Near the tail end of the target's chain sits an arginine that the starting antibody touched from several sides at once. A heavy-chain aspartate paired with its positive charge, a valine and a leucine lay against it, and a light-chain arginine crowded it with a charge of the same sign. The target is fumarase D from Budviciaceae, a small and largely helical protein; the binder is an antibody Fv, with one heavy and one light variable domain.

Target sequence: MASAKEAIQQIIGEMVVKLCDKNLPIDRQSIIEKLLRVISKEAEGSERSRIATMALESLNRAEAKV

Starting design, heavy and light chains: VH: QVQLVQSGAEVKKPGASVKVSCKASGYNFTDYVLGWFRQAPGQGLEWIGDIALFLDQANYNEIFKGKATMTADTSTNTAYMELSSLRSEDTAVYYCSRLDAPRGFAYWGQGTLVTVSS VL: DIQMTQRPDSLSASVGDRVTMSCKSSQSIRYGSLYLNLLTWYQQKPGQPPKLLIYWTDKRASGVPDRFSGSGSGTDFTFTISSLQPEDIATYYCQNRKGNVFTFGQGTKVEIK

That arginine is the target's Arg61. Antibody residues are numbered sequentially along each chain, not by an antibody scheme. Structures and outcomes alike are computed, not measured: every effect reported here rests on how a structure prediction model scored the interface, and real binding remains unknown. Each round tested its substitutions on the working design, the best version so far.

## Round 1: light Ser33Asp + Leu38Phe

The predicted binding call for light Ser33Asp + Leu38Phe was no change, so the working design stayed as it was. Ser33 had hydrogen-bonded to the target's Glu33 through both its backbone and its side chain. Asp33 kept the backbone bond but set a negative charge beside that glutamate. Phe38 gained packing on the target's Leu36, where Leu38 had no steady contact. The two effects may have offset each other.

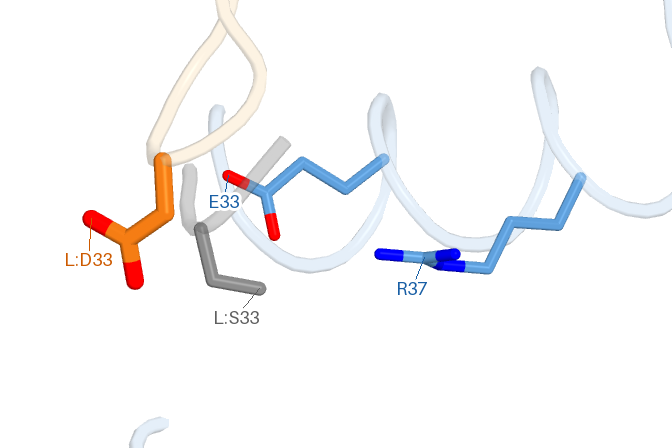
Close-up of light Ser33Asp, with the old side chain in gray, the new one in orange and the target's Glu33 and Arg37 in blue. Dashes in these pictures mark polar contacts in a single prediction; only those that persist from model to model count as bonds in the text.

## Round 2: light Arg97His

Relative to the working design, light Arg97His was predicted to favor complex formation with the target, and it was carried forward. Arg97 had formed a salt bridge with the target's Glu57 while sitting close to the like-charged Arg61. His97 made no steady contact. Relief from the clash of positive charges may have outweighed the lost salt bridge. Nearby, heavy Pro102 gained packing on the target's Leu56.

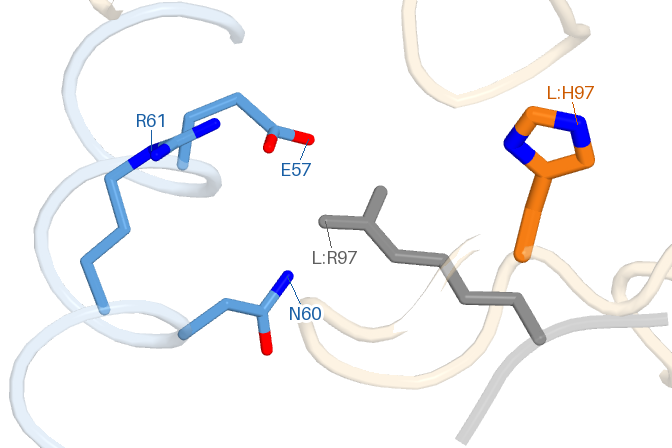
Close-up of light Arg97His with the target's Glu57, Asn60 and Arg61.

## Round 3: heavy Phe54Leu

Set against the working design, the heavy Phe54Leu variant was predicted to bind far weaker, and it was dropped. Phe54 had packed on the target's Met54 and Glu57. The model could not place Leu54 with any confidence. A likely reason is that leucine, smaller and not aromatic, fills this spot less well.

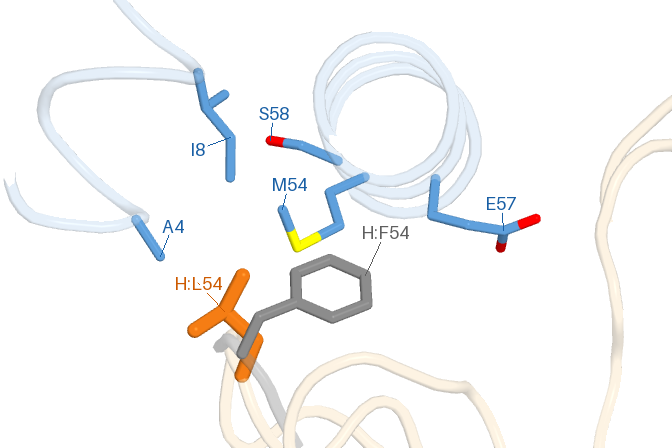
Close-up of heavy Phe54Leu with the target's Ala4, Ile8, Met54, Glu57 and Ser58.

## Round 4: heavy Asp100Asn

The predicted binding call for heavy Asp100Asn was no change, and Asp100 stayed in the working design. It had sat near the target's Glu44, negative beside negative. Asn100 hydrogen-bonded to that glutamate instead, and heavy Ala101 gained a backbone hydrogen bond to the target's Thr53. On paper this looks like an improvement, and the contacts don't explain why the prediction stayed level.

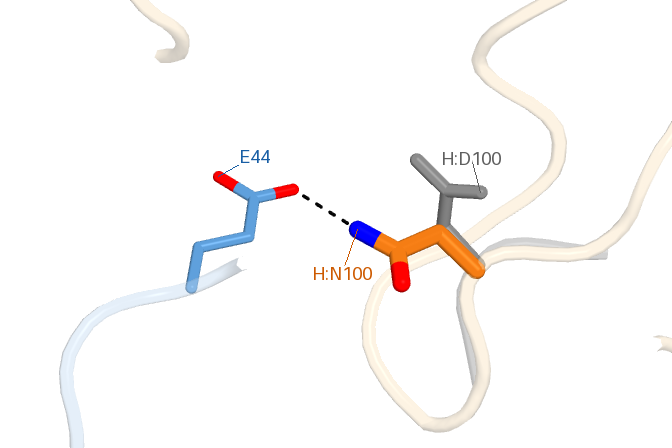
Close-up of heavy Asp100Asn with the target's Glu44.

## Round 5: heavy Ala101Gly + light Leu34Asp

Relative to the working design, heavy Ala101Gly + light Leu34Asp was predicted to favor complex formation, and both substitutions were carried forward. Ala101 had packed on the target's Glu57; Gly101 made only slight contact there and with Thr53. Leu34 had packed on the target's Glu33 and Leu36, while Asp34 formed a salt bridge with Arg37. Pairing opposite charges is a plausible source of the gain, but the round cannot separate the two changes.

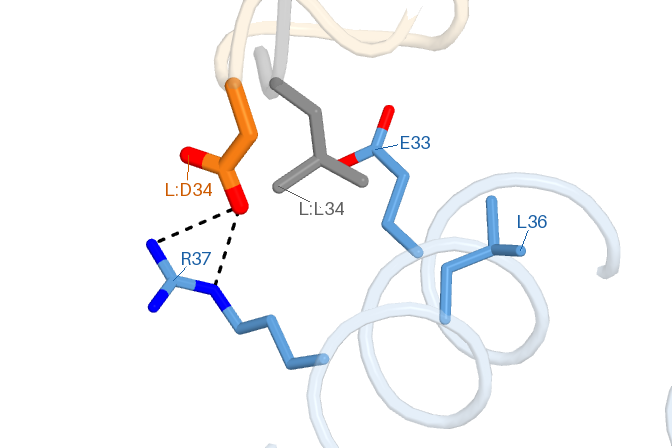
Close-up of light Leu34Asp with the target's Glu33, Leu36 and Arg37.

## Round 6: heavy Pro102Tyr + light Asp34Tyr

Next to the working design, the heavy Pro102Tyr + light Asp34Tyr variant was predicted to bind far weaker, and neither change was kept. Pro102 had packed on the target's Leu36, Ile39 and Leu56. Tyr102 lost Ile39, though it gained packing on Glu57 and a hydrogen bond to Asn60. Tyr34 packed on the target's Glu33 and Arg37 but, being uncharged, gave up the salt bridge to Arg37. Either loss could have contributed.

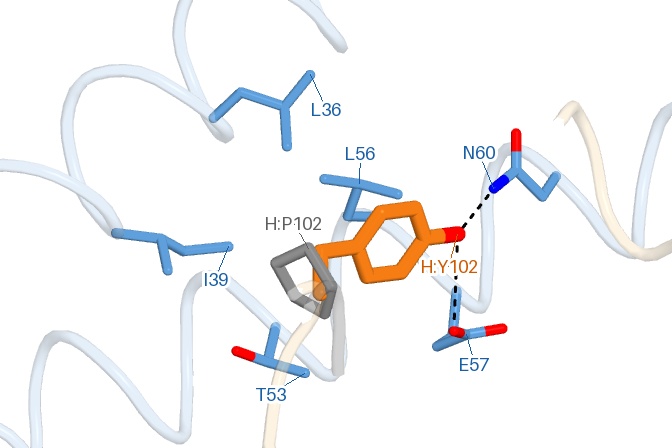
Close-up of heavy Pro102Tyr with the target's Leu36, Ile39, Thr53, Leu56, Glu57 and Asn60.

## Round 7: heavy Asp50Asn + light Leu38Phe

The predicted binding call for heavy Asp50Asn + light Leu38Phe was a large loss, and the working design was unchanged. Asp50 had held the target's Arg61 in a salt bridge; Asn50 managed only a hydrogen bond. Phe38 again packed on the target's Leu36, which Leu38 had only grazed. Heavy Val33 also lost its packing on Arg61, and heavy Phe54 its packing on Glu57. The missing negative charge at position 50 is the likelier culprit, though this pairing doesn't prove it.

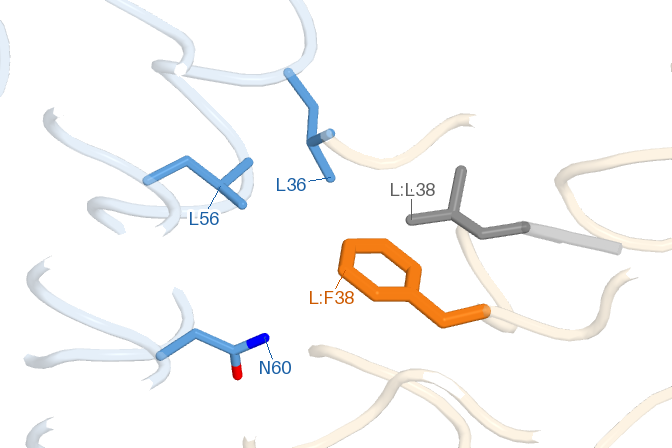
Close-up of light Leu38Phe with the target's Leu36, Leu56 and Asn60.

## Round 8: heavy Asp50Val

Relative to the working design, heavy Asp50Val was predicted to strongly disfavor complex formation, so Asp50 stayed. Val50 made only slight contact with the target's Arg61, and heavy Val33 lost its packing there too. Light Ser33 regained hydrogen bonds to the target's Glu33, without rescuing the prediction. Valine has no charge to offer an arginine, which probably accounts for much of the loss.

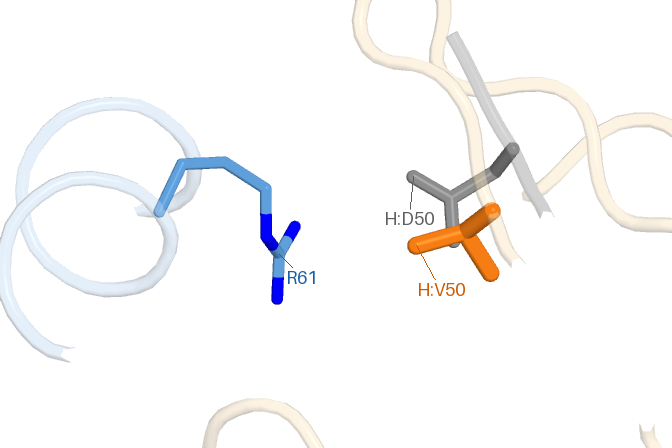
Close-up of heavy Asp50Val with the target's Arg61.

## Round 9: heavy Pro102Leu + light Asn100Thr

Compared with the working design, the heavy Pro102Leu + light Asn100Thr variant was predicted to bind far weaker, and it was set aside. Leu102 still packed on the target's Leu36 and Leu56 but lost Ile39, as Tyr102 had. Thr100 kept the packing on Arg61 that Asn100 had made, and added Ala64. The lost contact with Ile39 may matter, but the two changes were not tested apart.

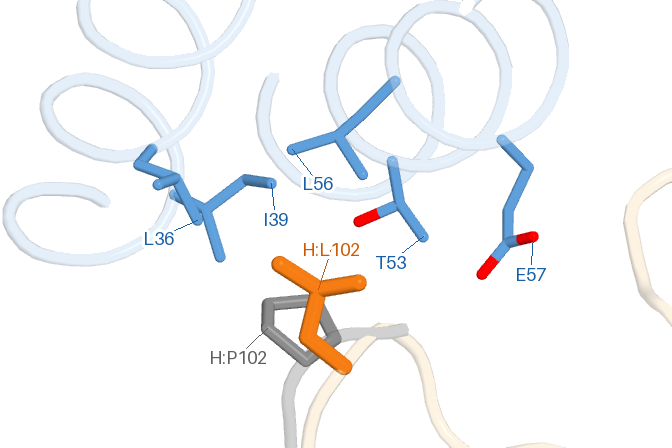
Close-up of heavy Pro102Leu with the target's Leu36, Ile39, Thr53, Leu56 and Glu57.

## Round 10: heavy Asp31Glu + Tyr32Gly

The predicted binding call for heavy Asp31Glu + Tyr32Gly was a loss, and neither was carried forward. Glu31 kept the salt bridge with the target's Arg50 and the packing on Met54 that Asp31 had made. Tyr32 had packed on Arg50, whereas Gly32 made no steady contact. Since glycine has no side chain to cover that arginine, it is the more likely source of the loss, though not an isolated one.

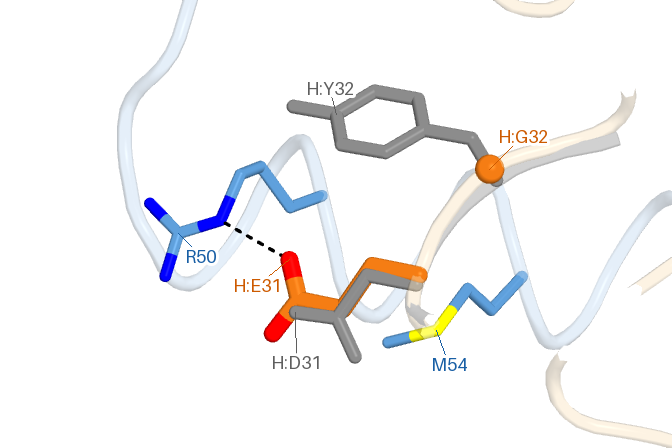
Close-up of heavy Asp31Glu and Tyr32Gly with the target's Arg50 and Met54.

## Round 11: heavy Phe54Asn

Relative to the working design, heavy Phe54Asn was predicted to strongly disfavor complex formation, and Phe54 was retained. In place of packing on the target's Met54 and Glu57, Asn54 made only faint contact with Ile8 and Met54. A small polar side chain is probably a poor substitute for an aromatic ring beside a methionine.

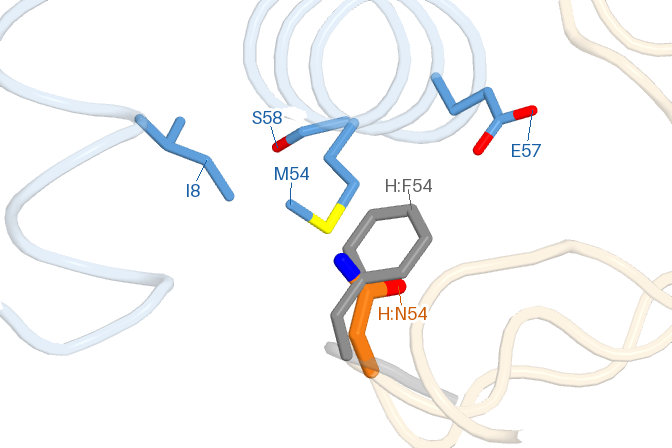
Close-up of heavy Phe54Asn with the target's Ile8, Met54, Glu57 and Ser58.

## Round 12: heavy Pro102Tyr + light Tyr31Arg

Against the working design, the heavy Pro102Tyr + light Tyr31Arg variant was predicted to bind far weaker, and it was not kept. Tyr102 made the same exchange as before, losing the target's Ile39 while gaining Glu57 and Asn60. Light Tyr31 had packed on the target's Ile32 and Leu36 and hydrogen-bonded to Asn60; Arg31 kept only the hydrogen bond. Lost packing on greasy residues, from both chains, may explain the result.

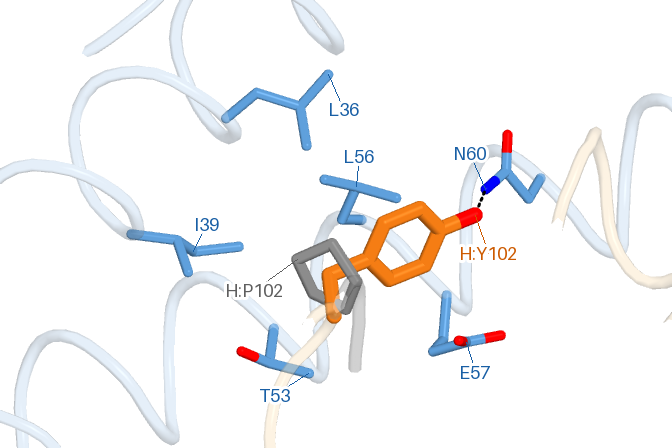
Close-up of heavy Pro102Tyr with the target's Leu36, Ile39, Thr53, Leu56, Glu57 and Asn60.

## Round 13: heavy Gly101Asn

The predicted binding call for heavy Gly101Asn was a large loss, so Gly101 stayed. Asn101 touched more of the target than Gly101 had, reaching Ile39, Thr53, Leu56 and Glu57, but only lightly. Meanwhile the neighboring Pro102 lost its packing on the target's Leu36 and Leu56. The bulkier side chain may have disturbed that proline's fit.

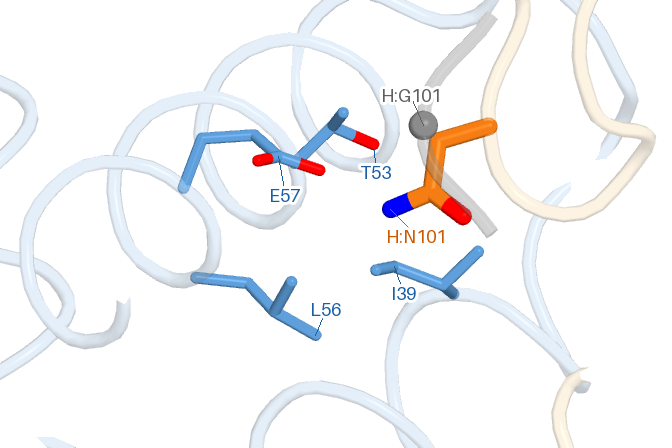
Close-up of heavy Gly101Asn with the target's Ile39, Thr53, Leu56 and Glu57.

## Round 14: heavy Asp100Asn + light Thr57Ala

Relative to the working design, heavy Asp100Asn + light Thr57Ala was predicted to favor complex formation, and both were carried forward. Asn100 again replaced a like-charge neighbor of the target's Glu44 with a hydrogen bond to it. Position 57 made no steady contact before or after. Easing the repulsion may have helped, yet Asp100Asn alone had been neutral in an earlier working design, so the credit stays open.

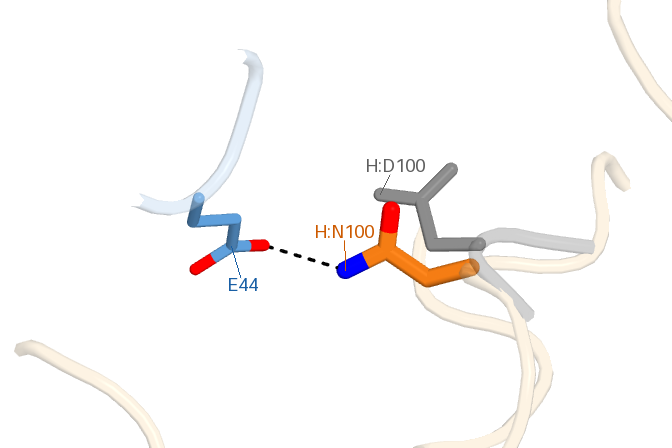
Close-up of heavy Asp100Asn with the target's Glu44.

## Round 15: light Phe102Lys

Measured against the working design, the light Phe102Lys variant was predicted to bind weaker, and it was not adopted. Phe102 had only brushed the target's Glu57 and Arg61. Lys102 gained a salt bridge with Glu57, but light Asn100 lost its hydrogen bond to the backbone of the target's Asn60, and heavy Val33 its packing on Arg61. Another positive charge near Arg61 may have cost more than the salt bridge returned.

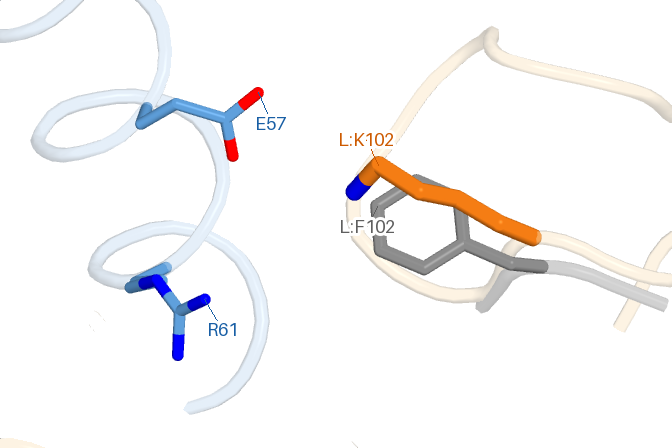
Close-up of light Phe102Lys with the target's Glu57 and Arg61.

## The best design and what this target wants

The best design overall was the one from round 14. It carries heavy Ala101Gly and Asp100Asn with light Arg97His, Leu34Asp and Thr57Ala, and is predicted to bind far better than the start.

Final design, heavy and light chains: VH: QVQLVQSGAEVKKPGASVKVSCKASGYNFTDYVLGWFRQAPGQGLEWIGDIALFLDQANYNEIFKGKATMTADTSTNTAYMELSSLRSEDTAVYYCSRLNGPRGFAYWGQGTLVTVSS VL: DIQMTQRPDSLSASVGDRVTMSCKSSQSIRYGSDYLNLLTWYQQKPGQPPKLLIYWADKRASGVPDRFSGSGSGTDFTFTISSLQPEDIATYYCQNHKGNVFTFGQGTKVEIK

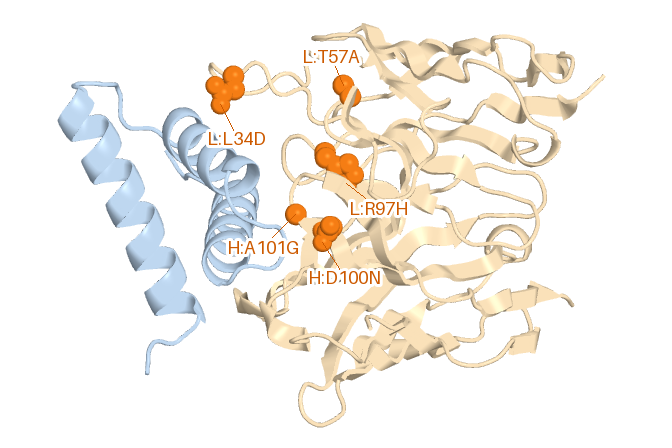
The whole final complex, with the target in pale blue, the binder in pale orange and the side chains that differ from the start as orange spheres.

The predictions favor a negative charge at heavy position 50, facing the target's Arg61: valine alone was a large loss, and so was asparagine, though it came with a second change. They favor an aromatic ring at heavy 54, over the target's Met54 and Glu57, where both leucine and asparagine fell far short.

At heavy 102, proline packed on the target's Leu36 and Ile39 looks best. Tyrosine and leucine both lost Ile39 and did far worse, though always with a partner change. Beside it, glycine at 101 is favored over asparagine. Heavy Asp31 and Tyr32 together suit the target's Arg50, and removing the tyrosine is the likelier mistake.

On the light chain, Tyr31 over the target's Ile32 and Leu36, and Asp34 paired with Arg37, both belong to the best design, but neither was tested alone. The predictions advise against adding positive charge near Arg61, even when it wins a salt bridge with Glu57. Near the target's Glu44, a neutral asparagine at heavy 100 appears at least as good as an aspartate.